Designing a nanobody against an acyl carrier protein

The target is an acyl carrier protein from unclassified Fulvivirgaceae, possibly one domain of it.

Target sequence: MEIKESIRNYIKTELVNNKDHQALSDSDQLIESGVIDSLGIMKLIGFLEDNMSVQIDDMELVPENFSSIDAITSLVEKKIA

Starting nanobody, numbered sequentially along the chain: QVQLQESGGGLVQPGGSLRLSCSASGSLFSGNAMGWYRQALGKQRELVANIDDGGRTGYIDSVKGRFTISRDNAKNMVYLQMNSLKPEDTAVYFCNALVLRRGEPIELGMYWGQGTQVTVSS

None of these binders has been made or assayed, so every structure and every effect on binding is a computed prediction.

1. The first candidate has glutamate in place of the binder's Asp52 (CDR2) and aspartate in place of Arg102 (CDR3). It is predicted to bind worse than its parent, the best design so far. Glu52, like the aspartate, sits near the like-charged target Asp37. Arg102 hydrogen-bonds to the backbone of target Ile31 and Ile36, whereas the shorter, negative Asp102 makes no lasting contact, a plausible cause of the decline.

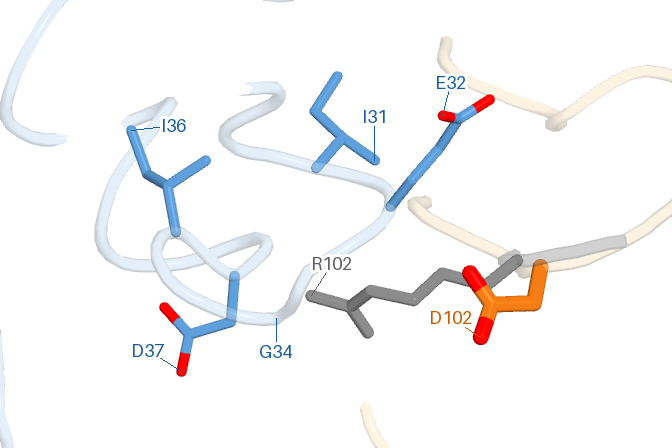
Aspartate in place of Arg102 near target Ile31, Ile36 and Asp37, with the old side chain gray, the new one orange and target residues blue. Each close-up shows one of several predicted models, with close polar atoms joined by dashes; only those that persist from model to model count as bonds in the text.

2. With tyrosine in place of Gly35 in CDR1, predicted affinity falls sharply. The glycine only grazes target Met42, and the candidate cannot be placed reliably on the target. There is probably no room here for a ring.

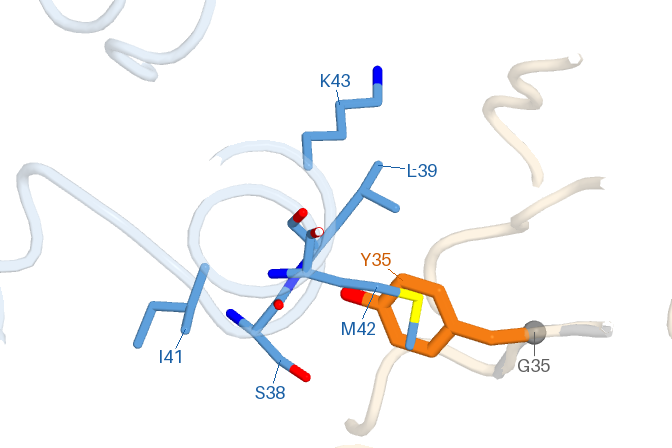
Tyrosine in place of Gly35, overlaid on the parent's pose near target Leu39 and Met42.

3. Tyrosine in place of Asn96 and phenylalanine in place of Leu98, both in CDR3, are expected to hurt badly. Asn96 just brushes target Met42, while Leu98 nestles against target Ser38, Ile41, Met42 and Leu61. No dependable pose emerges, and either ring could be crowding this patch.

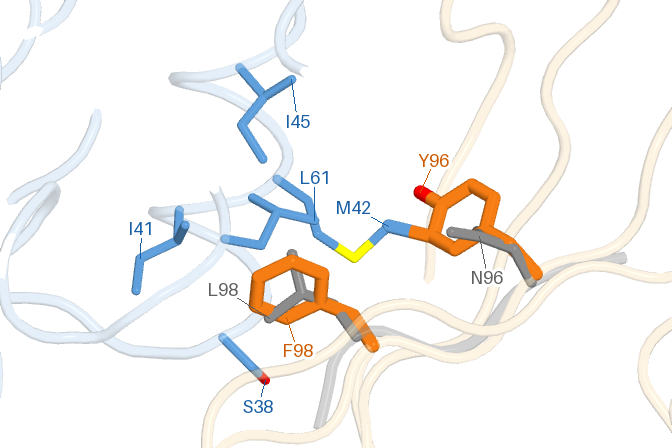
Tyrosine in place of Asn96 and phenylalanine in place of Leu98, near target Ile41, Met42 and Leu61.

4. This candidate carries tryptophan in place of Leu100 and histidine in place of Ile106, also in CDR3. Predicted binding is much weaker. In the parent, Leu100 rests on target Ile31, Asp37 and Ser38, and Ile106 on target Ile31, Glu32 and Pro63. The new pose is uncertain, perhaps because rigid rings fit poorly around Ile31.

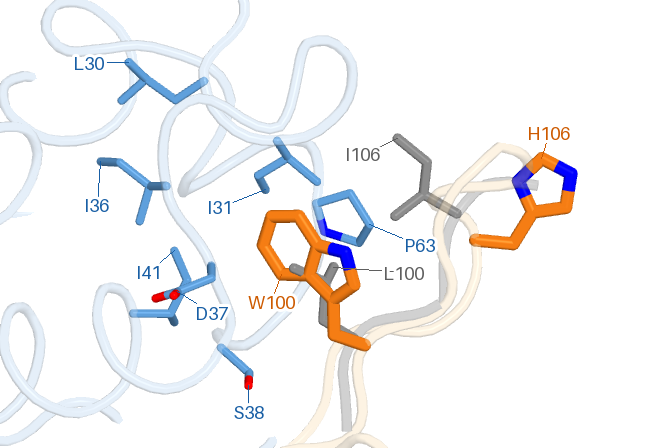
Tryptophan in place of Leu100 and histidine in place of Ile106, near target Ile31, Ser38 and Pro63.

5. Tryptophan in place of Leu98, with tyrosine in place of Ile106, is predicted to bind far worse. Both aliphatic contacts give way to bulky aromatics, and no convincing complex forms. Crowding is a reasonable guess, though the replacements cannot be judged separately.

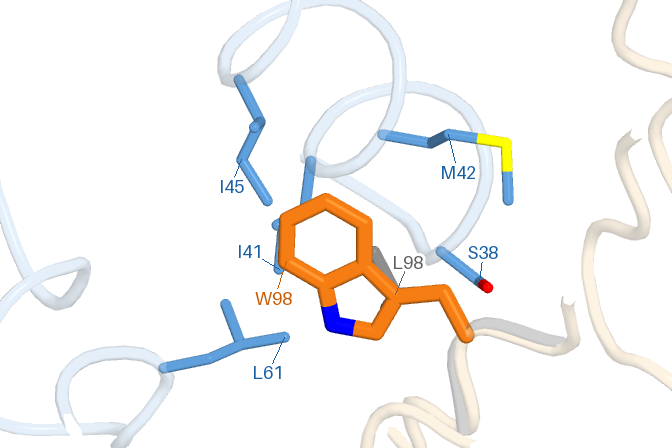
Tryptophan in place of Leu98, overlaid on the parent's pose near target Ile41, Met42 and Leu61.

6. Next come asparagine in place of Leu100 and leucine in place of Ile106. Predicted affinity falls steeply, leaving no trustworthy pose. Asparagine offers a polar amide where leucine covered target Ile31, and leucine branches differently from isoleucine, so either may spoil the fit.

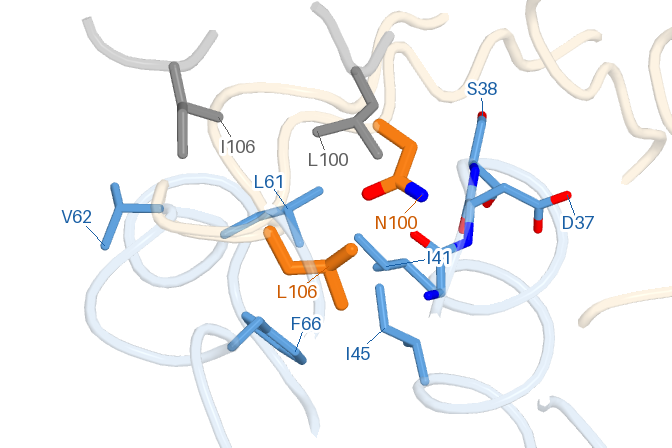
Asparagine in place of Leu100 and leucine in place of Ile106, overlaid on the parent's pose near target Ser38, Ile41 and Leu61.

7. Glutamine in place of Asn32 (CDR1) and tyrosine in place of Arg56 (CDR2) leave predicted binding essentially unchanged, and the parent stays. Either amide only skims target Ser38. Tyr56 gives up arginine's contact with target Leu39, but the binder's Asp52 no longer sits close to target Asp37, so losses and relief may cancel.

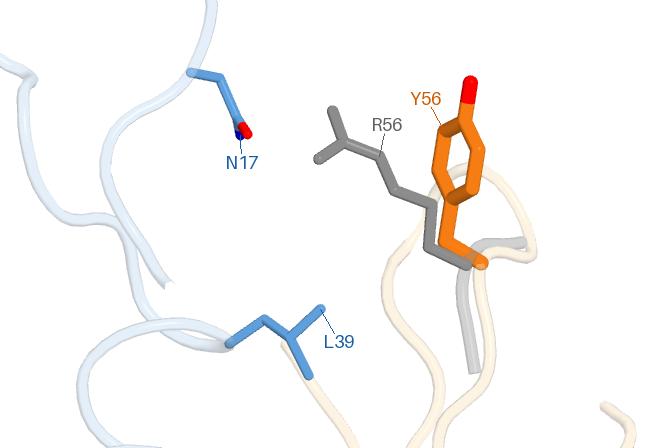
Tyrosine in place of Arg56, near target Asn17 and Leu39.

8. Histidine in place of Leu98 and methionine in place of Leu108 (CDR3) are expected to hurt greatly. Leu108 lies against target Ile41, Leu61, Val62 and Pro63, continuing the hydrophobic surface that Leu98 covers. The candidate has no reliable pose; a polar ring and a flexible chain may match this surface less well.

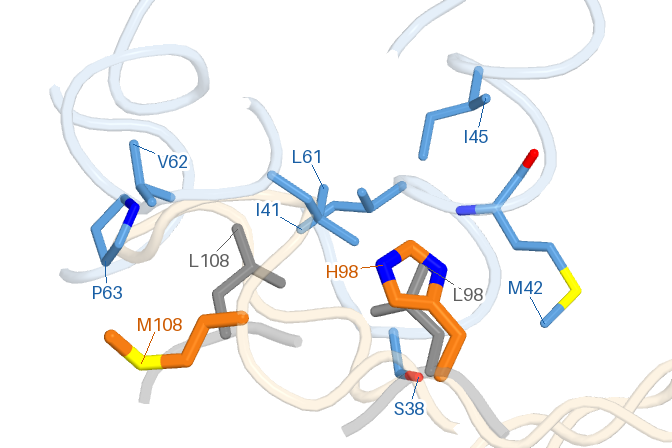
Histidine in place of Leu98 and methionine in place of Leu108, overlaid on the parent's pose near target Ile41, Met42, Leu61 and Pro63.

9. With only tyrosine in place of Leu98, the nanobody is predicted to bind much worse. This replacement alone is enough to leave the pose in doubt, suggesting that the space beside target Ile41 and Met42 suits leucine better than a long, hydroxyl-tipped ring.

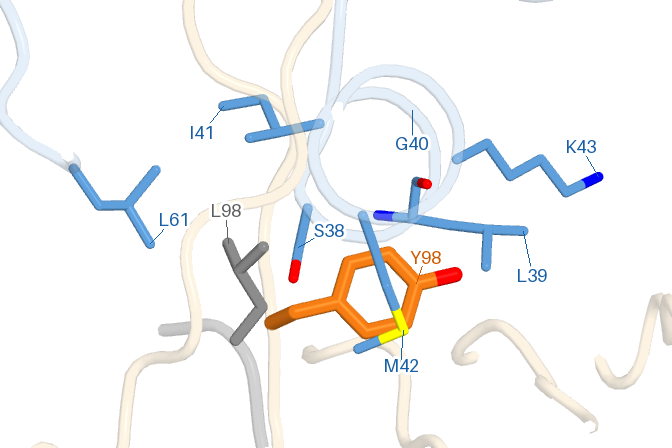
Tyrosine in place of Leu98, overlaid on the parent's pose near target Ser38, Ile41 and Met42.

10. Leucine in place of Ile106 is now paired with phenylalanine in place of Met110 in CDR3. Predicted binding is weaker. Leu106 keeps target Ile31 and Pro63 but loses Glu32, while Phe110 keeps target Leu61 and adds Ile45. Extra hydrophobic contact does not guarantee a gain, and which replacement costs more is unclear.

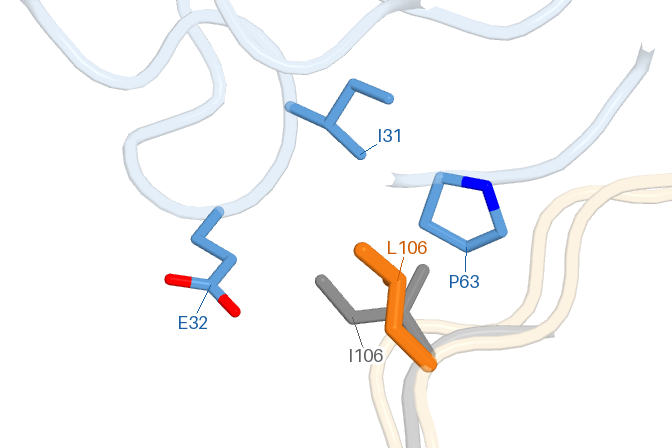
Leucine in place of Ile106, near target Ile31, Glu32 and Pro63.

11. Asparagine in place of Leu108 makes predicted affinity fall a long way. No credible pose remains. The amide is close to leucine in size, so the likely problem is polarity: it would shed water to face target Ile41, Leu61 and Val62, whose side chains cannot hydrogen-bond.

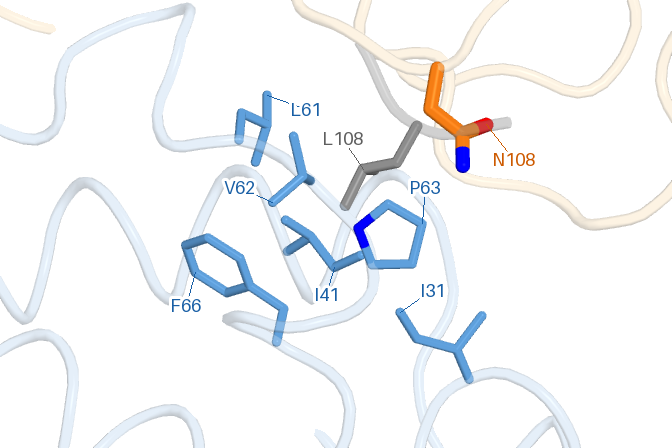
Asparagine in place of Leu108, overlaid on the parent's pose near target Ile41, Leu61, Val62 and Pro63.

12. Aspartate in place of Asn32 is expected to help, and this candidate becomes the parent. The residue itself still has only glancing contact with target Ser38. Elsewhere, the binder's Gly31 gains a backbone hydrogen bond to Ser38 while Leu98 loses its own, and framework Gln44 bonds to the backbone of target Glu49 and Val54. The benefit seems indirect, perhaps a small shift in how the nanobody sits.

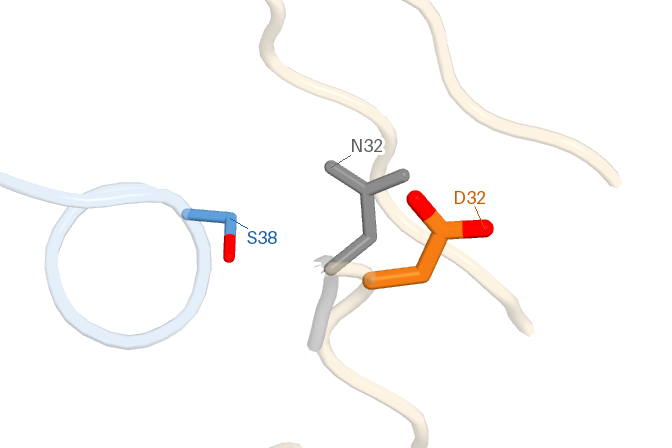
Aspartate in place of Asn32, near target Ser38.

13. On the new parent, phenylalanine in place of Leu98 and asparagine in place of Arg102 make predicted binding far weaker. Phe98 extends to target Ile45 and Leu61, but the binder's Leu108 loses target Ile41 and framework Trp112 loses its hydrogen bond to target Asp58. Asn102 holds the backbone of target Ile31 but not Ile36. The ring may displace its neighbors while the shorter amide loosens the loop.

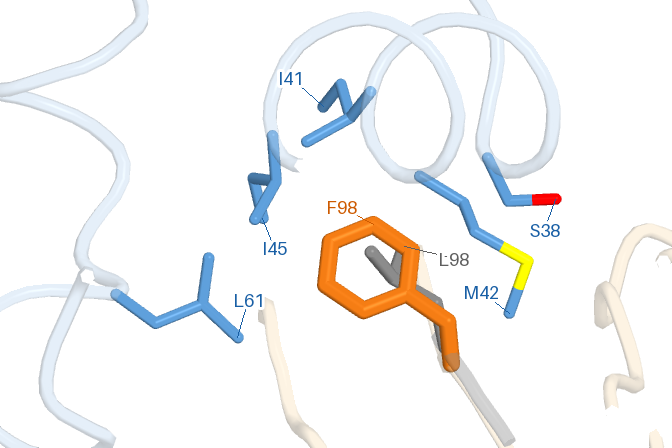
Phenylalanine in place of Leu98, near target Ile41, Met42, Ile45 and Leu61.

14. With leucine in place of both Asp52 and Arg56, the candidate is predicted to bind worse. Both leucines touch target Leu39, but Arg56 in this parent forms a salt bridge with target Asp37. The added hydrophobic surface apparently does not repay the loss of that charge pair.

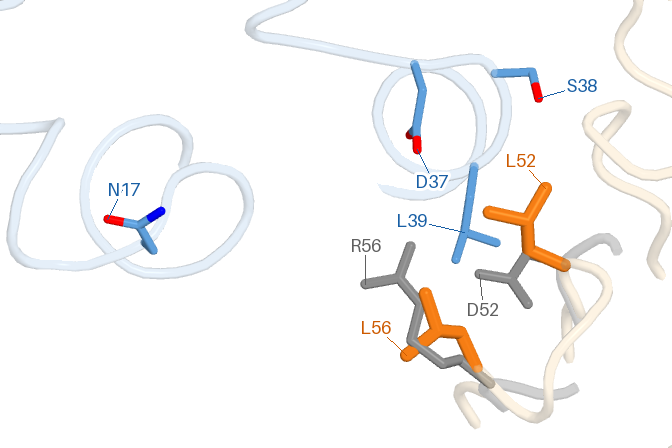
Leucine in place of Asp52 and Arg56, near target Asp37 and Leu39.

15. Alanine goes in place of Ile51 (CDR2) and arginine in place of Met110. Predicted affinity rises, and both are carried forward with Asp32. Position 51 hardly meets target Leu39 either way. Arg110 keeps methionine's contact with target Leu61, and adds a salt bridge to target Asp58 and a hydrogen bond to the backbone of Ile56. Its hydrocarbon stem and charged tip suit this border between nonpolar and acidic surface, making it the likelier contributor, though it is not tried alone.

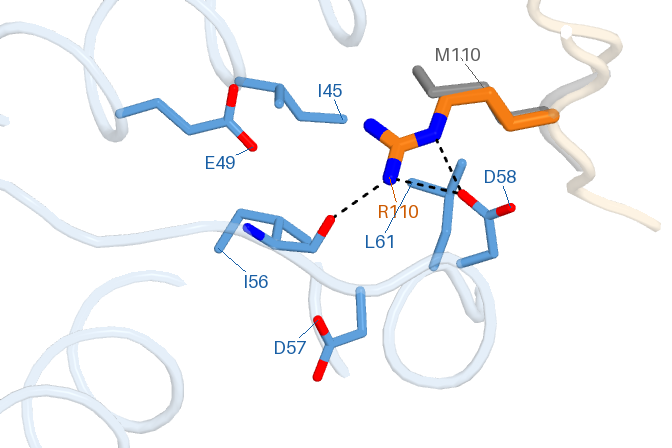
Arginine in place of Met110, near target Ile56, Asp58 and Leu61.

16. Tyrosine in place of Leu108 is expected to hurt severely. The ring keeps target Leu61, Val62 and Pro63 but trades Ile41 for Ile31, and the binder's Ile106 loses Pro63. Together with the asparagine result, this suggests that the site needs both a nonpolar side chain and a compact shape.

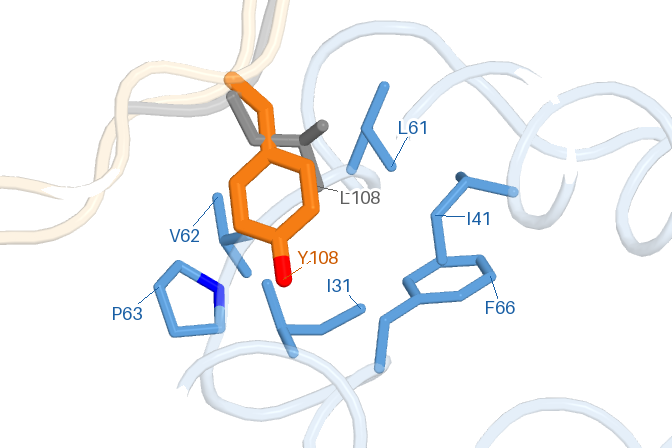
Tyrosine in place of Leu108, near target Ile31, Ile41, Leu61 and Pro63.

17. Given valine in place of Gly35 and phenylalanine in place of Arg56, predicted binding is much weaker. Val35 presses on target Met42, while the binder's Ala33 loses that contact and Gln44 loses its bonds to the target backbone. Phe56 keeps neither the salt bridge to target Asp37 nor the contact with Leu39. Crowding at 35 and lost charge at 56 may both contribute.

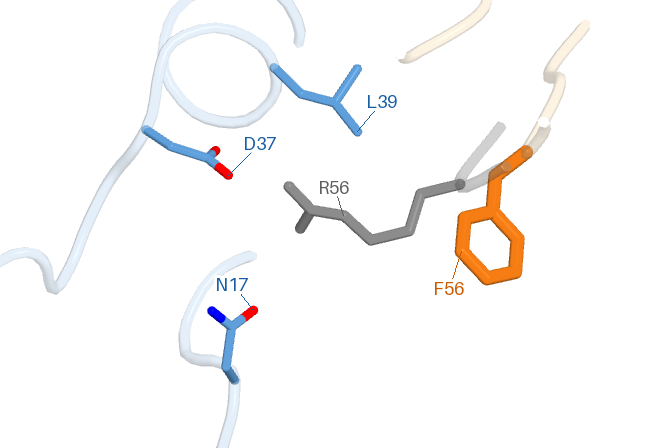
Phenylalanine in place of Arg56, near target Asn17, Asp37 and Leu39.

18. Isoleucine in place of Leu100 makes no appreciable difference to predicted affinity and is not kept. It swaps target Ile31 for Ile41 and gains a backbone hydrogen bond to target Ser38, while the binder's Ala33 loses one there and Leu108 picks up Ile31. The contacts appear to be redistributed without net gain.

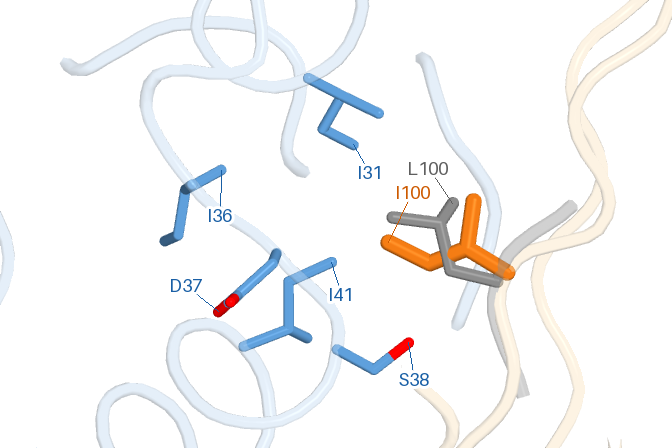
Isoleucine in place of Leu100, near target Ile31, Ser38 and Ile41.

The best design is candidate 15, carrying Asp32, Ala51 and Arg110. It is predicted to bind far better than the starting nanobody, with a confidently modelled interface.

Final sequence: QVQLQESGGGLVQPGGSLRLSCSASGSLFSGDAMGWYRQALGKQRELVANADDGGRTGYIDSVKGRFTISRDNAKNMVYLQMNSLKPEDTAVYFCNALVLRRGEPIELGRYWGQGTQVTVSS

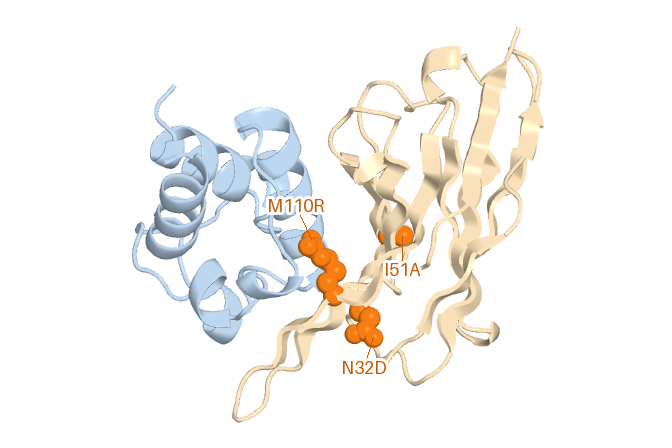
The final complex, with the target pale blue, the binder pale orange and the side chains that differ from the start as orange spheres.

The predictions favor a binder that covers the target's hydrophobic patch with branched aliphatic side chains. Leu98 and Leu108 lie over target Ile41, Met42 and Leu61 to Pro63, while Ile106 and leucine or isoleucine at 100 cover the neighboring surface around target Ile31 and Ser38. The binder's Ala33 meets target Ser38, Leu39 and Met42, and nearby position 35 appears best left as glycine.

Around this patch, they favor long, positive side chains: Arg56 at target Asp37, Arg110 at target Asp58, and Arg102 at the backbone of target Ile31 and Ile36. Aspartate is favored at 32, apparently for indirect reasons. The framework also takes part, with Gln44 and Arg45 at target Glu49 and Trp112 at target Asp58. The predictions argue against rings at 35, 98 and 108, against a polar side chain at 108, and, less firmly because the replacements come in pairs, against giving up the arginines at 56 and 102.